An antibody Fv and its mutants against ribosomal protein S9

The target was 30S ribosomal protein S9 from Candidatus Parvarchaeota: MSKVNVFTAKRKTTVARGVIEQGDGSVYINSKSLDAYNDKLFKMMVTEPIILSGDTYKKYSFKIFVTGGGNMARATAVRAVIAKALSSKEKSLRKVFLSYDRTLLVDDKRVTEPQKPYRSAARALKQTSYR

The starting antibody Fv was: VH: QVQLVQSGAEVKKPGASVKVSCKAFGYDFLDYAIHWVRQAPGQGLEWVGWIAPYLGHTNYAQKFQGRVTMTRDTSISTAYMELSRLRSDDTAVYYCARSDIYRPAYNYLDYWGQGTMVTVSS VL: DIQMTQSPSSVSASVGDRVTIACRASQSVQKFLNWYQQRPGKAPQLLIYAADRLHSGVPSRFSGSGSGTDFTLTINSLQPEDFATYYCQQSYVSPLTFGGGTKLEIK

Predicted complex (target, then binder):
């Protein structure tokens, strides 16, 4: 009997926790399906590890609970939970995620003192992936 | 009224390249992946690959890897497919079609362009 | 690659008939299975997605069923505009693959 692994990611005051199970690629955040969210930047950021995983995500469903912070911090934390969960199922994805944006797998140290304003690599990569 | 409008027919010699465009209307270009599907005369449908317009991330069928490049210009809501080192068996109608990137369980091609005939002959 | 096999490759039928078209995947695609209609000289059009869900604007005489490896498209009470070629397509893994097509002809 294997234990259910909970994946956690933190960004400033935001904490996301989630589990991965056999499924059809669906993503639920605070019991709401991702496609039902209205904030397009939030949806696009959460979708990043899904796109990068190719077909792997379709085998699973993701149930994520997130608290605290604003929409950008929540998106960053939630996408990190997804990336960590996918990497646990397919090791080769770790390199893909790290080369795209290290914050997909590594927690941000700016929890108590925002000396470095949030400057997501996704925004920087968005500019550089202009082509 | 969602619409995908493709560039016009092309005639090419073997060894050349072709670049087909697909301009999107009536929806947010960033919300949908653009797929390319071809159909040789009298034949069935063959998937070439897709591009996710927000990231520019691509996925190509292995058969075309190394010969196809998919790009987009988000400022004009246009996707492109370039196929190089053309052969006579690349003669086909090339379609673009879209799929919703936020609903993976319903990953289907709901709107198609009109098709672009590419003829490769000596 | 997941191979998609359609049968029959062609069928002759009359207006008002009921027609079924089968599609078999070489391995499970769950419900990631779509059906398209292509009239001569036209682009394909989506009919059914997720195996059994009708696309907006598609007449209710079309229906889909199945999961895993075996899928069926059914057309009840054929109309003149239904004479076309029909393709199944799996969207579970890359490369996305289509069946060989079923041409529905007027008898």
């Amino acid at each position: 009997m294997s234990k259910v692994n909970v994946f956690t990611a933190k960004r400033k005051t935001t904490v996301a926790r989630g589990v991965i199970e056999q499924g059809d690629g669906s993503v639920y955040i605070n019991s709401k399906s991702l496609d039902a969210y209205n904030d397009k930047l939030f949806k696009m950021m959460v979708t990043e590890p899904i796109i990068l995983s190719g077909d792997t995500y379709k085998k699973y469903s993701f149930k994520i609970f997130v608290t605290g912070g604003g929409n950008m911090a929540r998106a960053t934390a939630v996408r990190a939970v997804i990336a960590k969960a996918l990497s646990s199922k397919e090791k080769s994805l770790r390199k893909v995620f790290l080369s795209y944006d290290r914050t997909l797998l590594v927690d941000d140290k700016r929890v108590t003192e925002p000396q470095k304003p949030y400057r997501s690599a996704a925004r920087a990569l968005k500019q550089t992936s202009y082509r | 009224q969602v619409q995908l409008v493709q560039s016009g027919a092309e005639v090419k010699k073997p060894g050349a390249s072709v670049k087909v465009s697909c301009k999107a209307f009536g929806y947010d270009f960033l919300d949908y992946a653009i797929h390319w599907v071809r159909q040789a005369p009298g034949q069935g449908l063959e998937w070439v690959g897709w591009i996710a317009p927000y990231l520019g991330h691509t996925n190509y069928a292995q058969k075309f890897q190394g010969r196809v490049t998919m790009t987009r210009d988000t400022s004009i809501s246009t996707a492109y497919m370039e196929l190089s080192r053309l052969r006579s068996d690349d003669t086909a109608v090339y379609y673009c079609a879209r799929s919703d990137i936020y609903r993976p369980a319903y990953n289907y091609l709901d709107y198609w362009g009109q098709g672009t005939m590419v003829t490769v002959s000596s | 690659d997941i191979q998609m096999t359609q049968s029959p490759s062609s069928v002759s039928a009359s207006v008002g008939d009921r027609v079924t078209i089968a599609c078999r995947a070489s391995q499970s695609v769950q419900k990631f299975l779509n059906w398209y209609q292509q009239r001569p000289g036209k682009a394909p059009q989506l009919l059914i997605y997720a195996a059994d869900r009708l696309h907006s604007g598609v007449p209710s005489r079309f229906s889909g069923s199945g999961s895993g490896t075996d899928f069926t498209l059914t057309i009840n009470s054929l109309q003149p505009e239904d004479f076309a070629t029909y393709y199944c397509q799996q969207s579970y893994v890359s490369p996305l693959t289509f069946g060989g097509g079923t041409k529905l002809e007027i008898k």

HC and LC mark the antibody's heavy and light chains, each numbered sequentially; residues without a prefix belong to the target. All structures and binding outcomes were computed, with no affinity measurement behind them.

The site was largely helical. The HC loops covered hydrophobic Met44 and Ile51 and formed salt bridges with Lys40 and Asp35, while the LC loops met Asp24, Asp55 and Lys58. Each mutant was built on and compared with the template, meaning the best design so far.

The first mutant combined HC Arg103 to Ser, LC Ser91 to Gln and LC Tyr92 to Thr. The arginine had paired with Asp35, and both LC residues had made backbone hydrogen bonds to Lys58, the tyrosine also packing against it. The calculation strongly disfavored the set. No reliable binding geometry emerged, so the cause could not be traced.

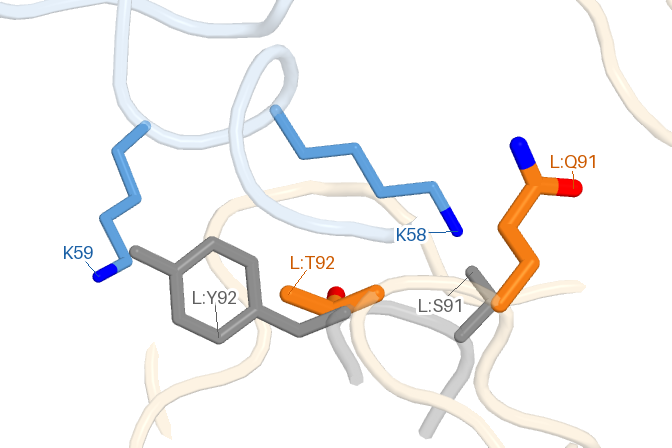
LC Ser91 to Gln and Tyr92 to Thr beside Lys58 and Lys59, with old side chains gray, new ones orange and target residues blue. The close-ups each come from a single predicted structure, whose polar contacts are dashed; a bond that most other predictions lack is treated as absent in the text.

Next came HC Asp28 to Glu and LC Ser94 to Tyr, at a salt bridge to Lys40 and a backbone hydrogen bond to Asp55, respectively. This pair was predicted to be highly deleterious. The glutamate only grazed Lys40, while the tyrosine kept the backbone bond and lay against Gly54 and Asp55. The salt bridge may have needed the shorter acid, or the tyrosine may have been too bulky.

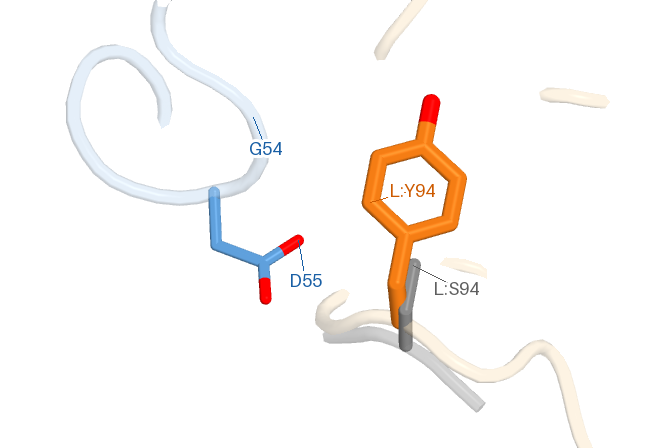
LC Ser94 to Tyr, with Gly54 and Asp55.

HC Pro104 to Ile was paired with LC Phe32 to Leu. The proline had rested on Tyr57, and the phenylalanine on Asp24 and Lys58. By the model, this mutant was far less likely to bind. Isoleucine still reached Tyr57, but leucine made no lasting contact and LC Tyr92 no longer packed against Lys58. Poorer enclosure of that lysine and a less rigid HC loop were both plausible causes.

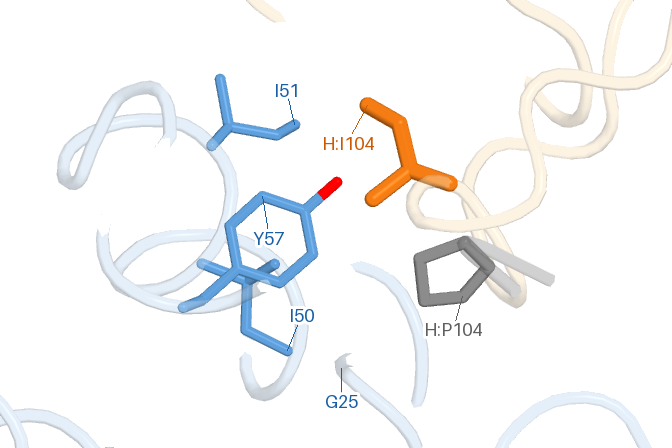
HC Pro104 to Ile among Gly25, Ile50, Ile51 and Tyr57.

Another mutant carried HC Leu30 to Trp, HC Asp31 to Trp and HC His57 to Tyr, replacing contacts with Met44, Lys40 and Ile51, respectively. These substitutions were expected to hurt. The antibody shifted, leaving HC Trp30 without a steady partner, HC Trp31 against Lys40 and Met44, and HC Tyr57 on Ile51. New packing elsewhere apparently did not repay the disturbance, which included a lost salt bridge to Lys40.

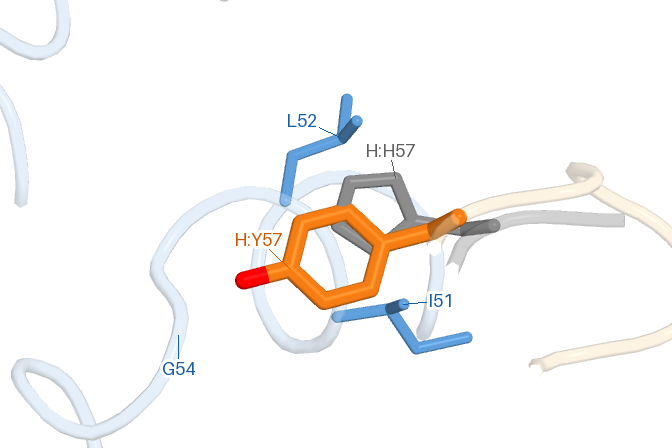
HC His57 to Tyr near Ile51, Leu52 and Gly54.

HC Leu55 to Val was tried with LC Leu96 to Trp. The HC leucine had touched Glu48, Ile51 and Tyr100; the LC leucine had no stable contact. The calculation favored the pair, and both entered the template. Valine retained Ile51 and Tyr100, while tryptophan brushed Lys58. HC Tyr54 gained a hydrogen bond to Glu48, HC Asn107 gained one to Tyr57, and HC Pro104 reached Ile50. The loops may have settled more closely, though neither substitution could be credited alone.

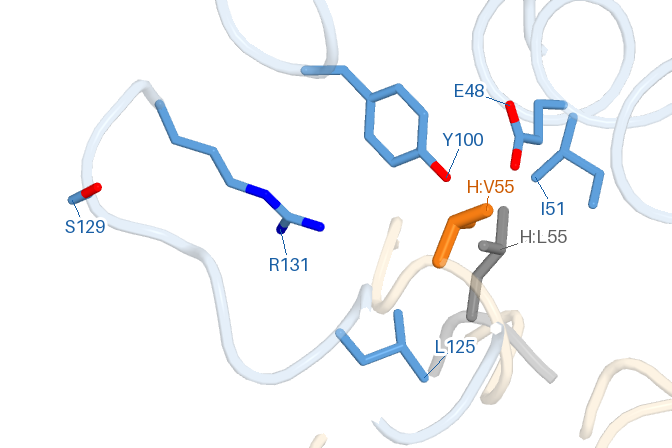
HC Leu55 to Val, with target residues including Glu48, Ile51 and Tyr100.

HC Ala52 to Arg and HC Tyr54 to Ala followed. The alanine had sat on Ile51, and the tyrosine had covered Met44 and hydrogen-bonded to Glu48. Predicted binding suffered greatly. The antibody moved, HC Ala54 met Lys126, and HC Arg52 scarcely reached Ile51, which HC Trp50 and Val55 both left. A long, charged side chain probably fitted this hydrophobic spot poorly, and removing the ring may have compounded the problem.

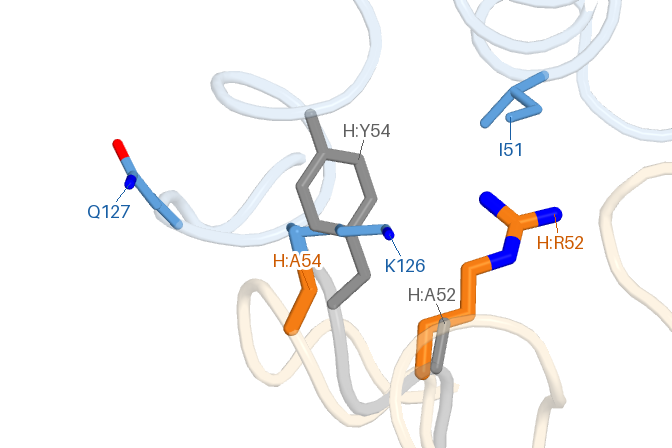
HC Ala52 to Arg and Tyr54 to Ala near Ile51, Lys126 and Gln127, with the old binder overlaid on the new pose.

HC Val55 to Ile altered only the residue touching Ile51 and Tyr100. It was predicted to be beneficial and was carried forward. Isoleucine held both contacts and added Leu52, suggesting that its extra carbon filled spare hydrophobic space.

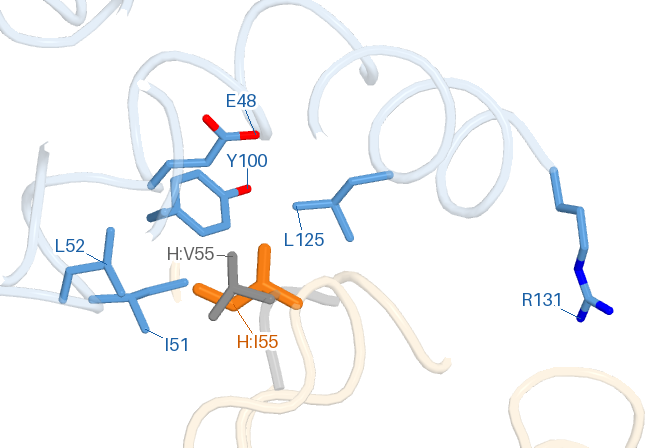
HC Val55 to Ile, with Glu48, Ile51, Leu52 and Tyr100 among its surroundings.

HC Tyr54 to Asn was then combined with HC Ile55 to His. In this template the tyrosine lay against Met44 and Glu48 and hydrogen-bonded to Ser129, while the isoleucine touched Ile51, Leu52 and Tyr100. The mutant was heavily disfavored by the calculation. Both new residues made only glancing contacts, and neighboring HC Ala52 and His57 lost packing. Polar side chains seemed poorly suited to this largely hydrophobic surface.

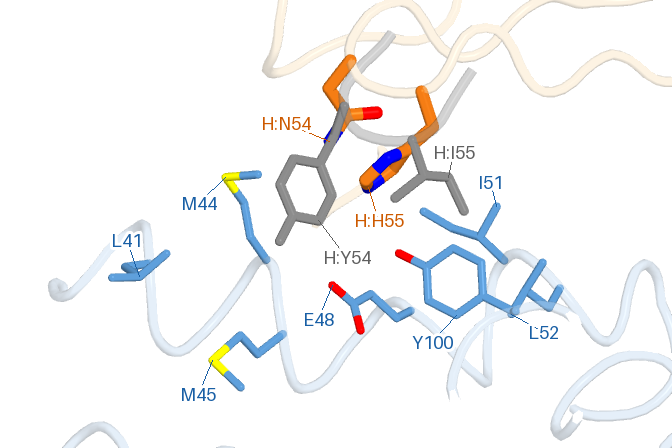
HC Tyr54 to Asn and Ile55 to His facing Met44, Glu48, Ile51, Leu52 and Tyr100.

The next mutant joined HC Tyr54 to Ile, LC Tyr92 to Phe and LC Val93 to Glu. The HC tyrosine had contacted Met44, Glu48 and Ser129, the LC tyrosine Lys58, and the valine Asp55. Together they were predicted to be neutral, and the template stood. Isoleucine still packed against Met44 and phenylalanine against Lys58, while glutamate hardly met Asp55. Nonpolar packing may have mattered more than the lost hydrogen bonds.

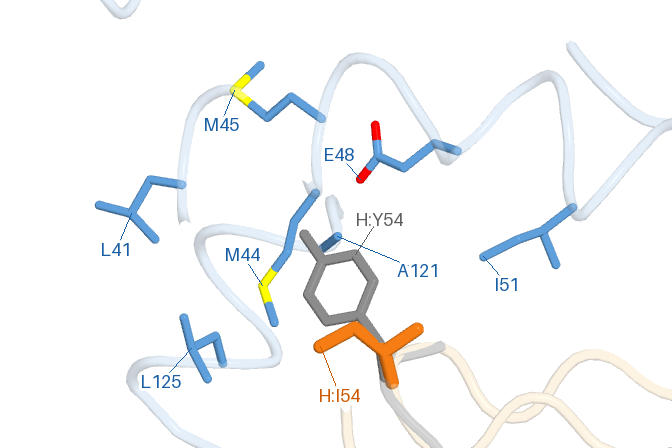
HC Tyr54 to Ile near Leu41, Met44, Met45 and Glu48.

HC Ile55 to Met revisited the contact with Ile51, Leu52 and Tyr100. It was expected neither to help nor to hurt, so isoleucine stayed. Methionine kept those partners and added Glu48, suggesting that a flexible hydrophobic chain could fill the space about equally well.

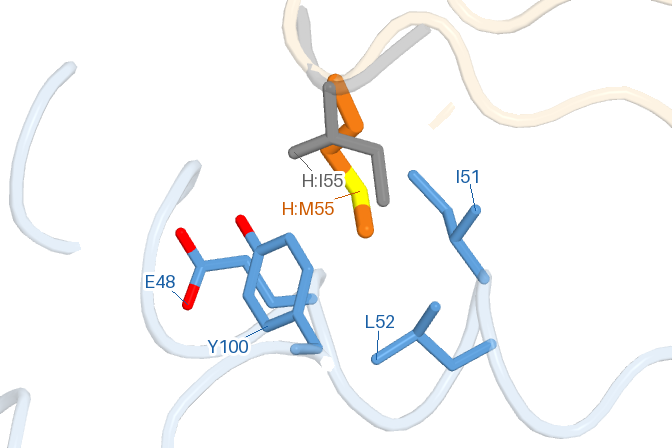
HC Ile55 to Met against Glu48, Ile51, Leu52 and Tyr100.

HC Ala52 to Gly, HC Pro104 to Ala and HC Asn107 to Glu came together. The alanine had touched Ile51, the proline had packed against Ile50 and Tyr57, and the asparagine had hydrogen-bonded to Tyr57 and Lys58. The model made binding much less likely. Glutamate formed a salt bridge with Lys58, but glycine lost Ile51 and HC Ala104 kept only a backbone bond to Tyr57. The lost packing was the likeliest cost.

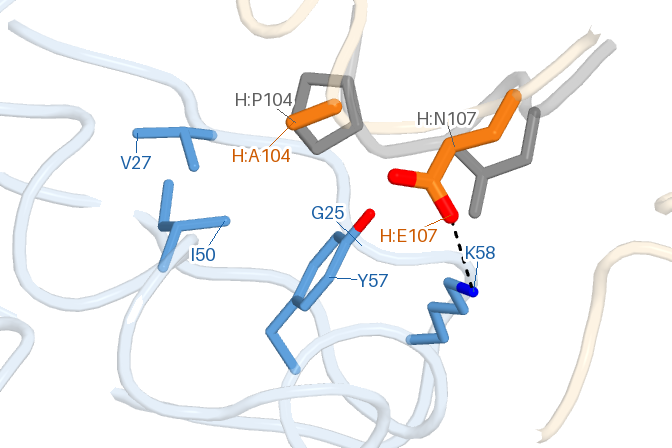
HC Pro104 to Ala and Asn107 to Glu, with Gly25, Val27, Ile50, Tyr57 and Lys58.

HC Ala33 to Tyr, HC Tyr108 to Glu and LC Val93 to Lys formed another set. Only the valine had made steady contact, with Asp55. This combination was expected to help and became the template. HC Tyr33 reached Ile51, HC Glu108 had no steady partner, and LC Lys93 only skimmed Asp55, which gained a hydrogen bond from LC Trp96. Losses included the HC Arg103 salt bridge and the LC Tyr92 backbone bond. Fuller coverage of Ile51 or better charge matching near Asp55 might have outweighed them, but no substitution was tested separately.

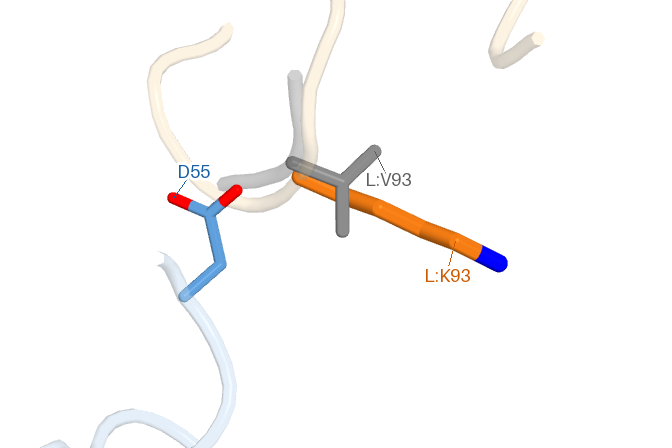
LC Val93 to Lys beside Asp55.

HC Asn107 to Phe replaced a side chain that now hydrogen-bonded to Lys58. The substitution was predicted to be deleterious. The ring packed against Tyr57 and Lys58, but the hydrogen bond disappeared, as did the one between LC Trp96 and Asp55. This position appeared to prefer a polar partner for the lysine.

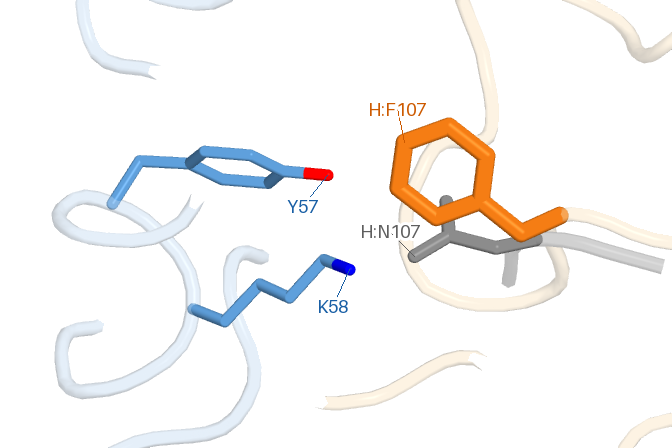
HC Asn107 to Phe beside Tyr57 and Lys58.

HC Ala105 to Gln and HC Asn107 to Glu were combined with LC Phe32 to Lys. The alanine had touched Ser26, the asparagine Lys58, and the phenylalanine Asp24 and Lys58. The calculation showed no clear preference, and the template was retained. Glutamine reached Asp24 and Ser26, glutamate bonded to Tyr57 and Lys58, and the new lysine bonded to the Asp24 backbone while packing against Lys58. Lost contacts at HC Pro104 and LC Trp96 may have offset these gains.

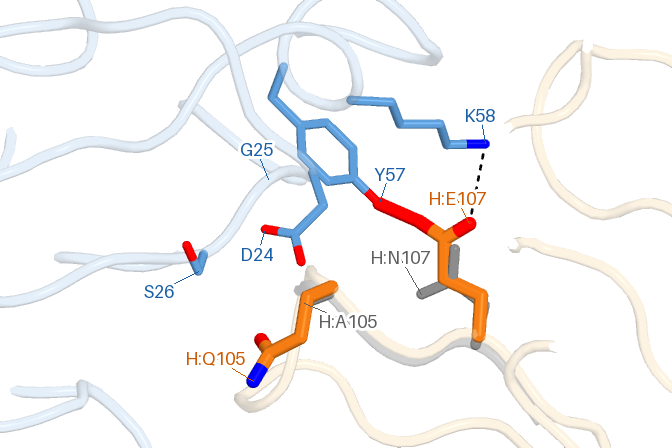
HC Ala105 to Gln and Asn107 to Glu, with Asp24, Gly25, Ser26, Tyr57 and Lys58.

The best design carried HC Tyr33, Ile55 and Glu108 with LC Lys93 and Trp96. It had a confidently modelled interface and was predicted to be far more likely to bind than the start. Its sequence was: VH: QVQLVQSGAEVKKPGASVKVSCKAFGYDFLDYYIHWVRQAPGQGLEWVGWIAPYIGHTNYAQKFQGRVTMTRDTSISTAYMELSRLRSDDTAVYYCARSDIYRPAYNELDYWGQGTMVTVSS VL: DIQMTQSPSSVSASVGDRVTIACRASQSVQKFLNWYQQRPGKAPQLLIYAADRLHSGVPSRFSGSGSGTDFTLTINSLQPEDFATYYCQQSYKSPWTFGGGTKLEIK

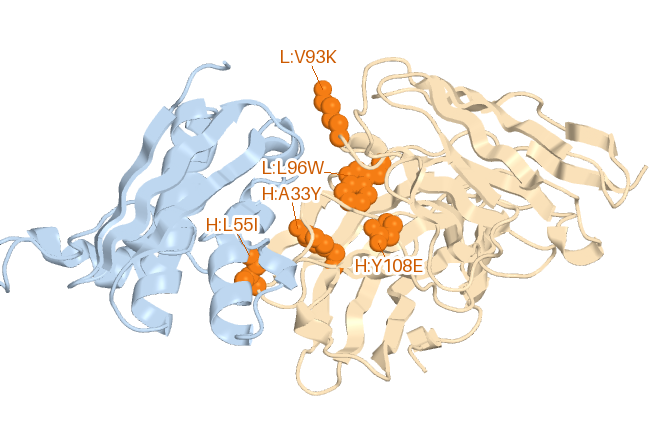
The final complex, with the target pale blue, the binder pale orange and side chains differing from the start as orange spheres.

Overall, the predictions favored hydrophobic coverage of the helical surface from Met44 to Leu52. That meant aromatics at HC 33 and 50 and a small alanine at HC 52 around Ile51, tyrosine or isoleucine at HC 54 over Met44, isoleucine or methionine at HC 55, and proline at HC 104 against Ile50 and Tyr57. Around this core they favored aspartates at HC 28 and 31 for Lys40, a hydrogen-bond acceptor at HC 107 for Lys58, side chains at LC 32 and 92 able to pack against that lysine, and hydrogen bonds from LC Ser91 to Lys58 and from LC Ser94 and Trp96 to Asp55. They argued against polar replacements at HC 54 and 55, arginine or glycine at HC 52, tryptophans at HC 30 and 31, and phenylalanine at HC 107. Only HC 55 and 107 were varied alone, so the other preferences were less certain.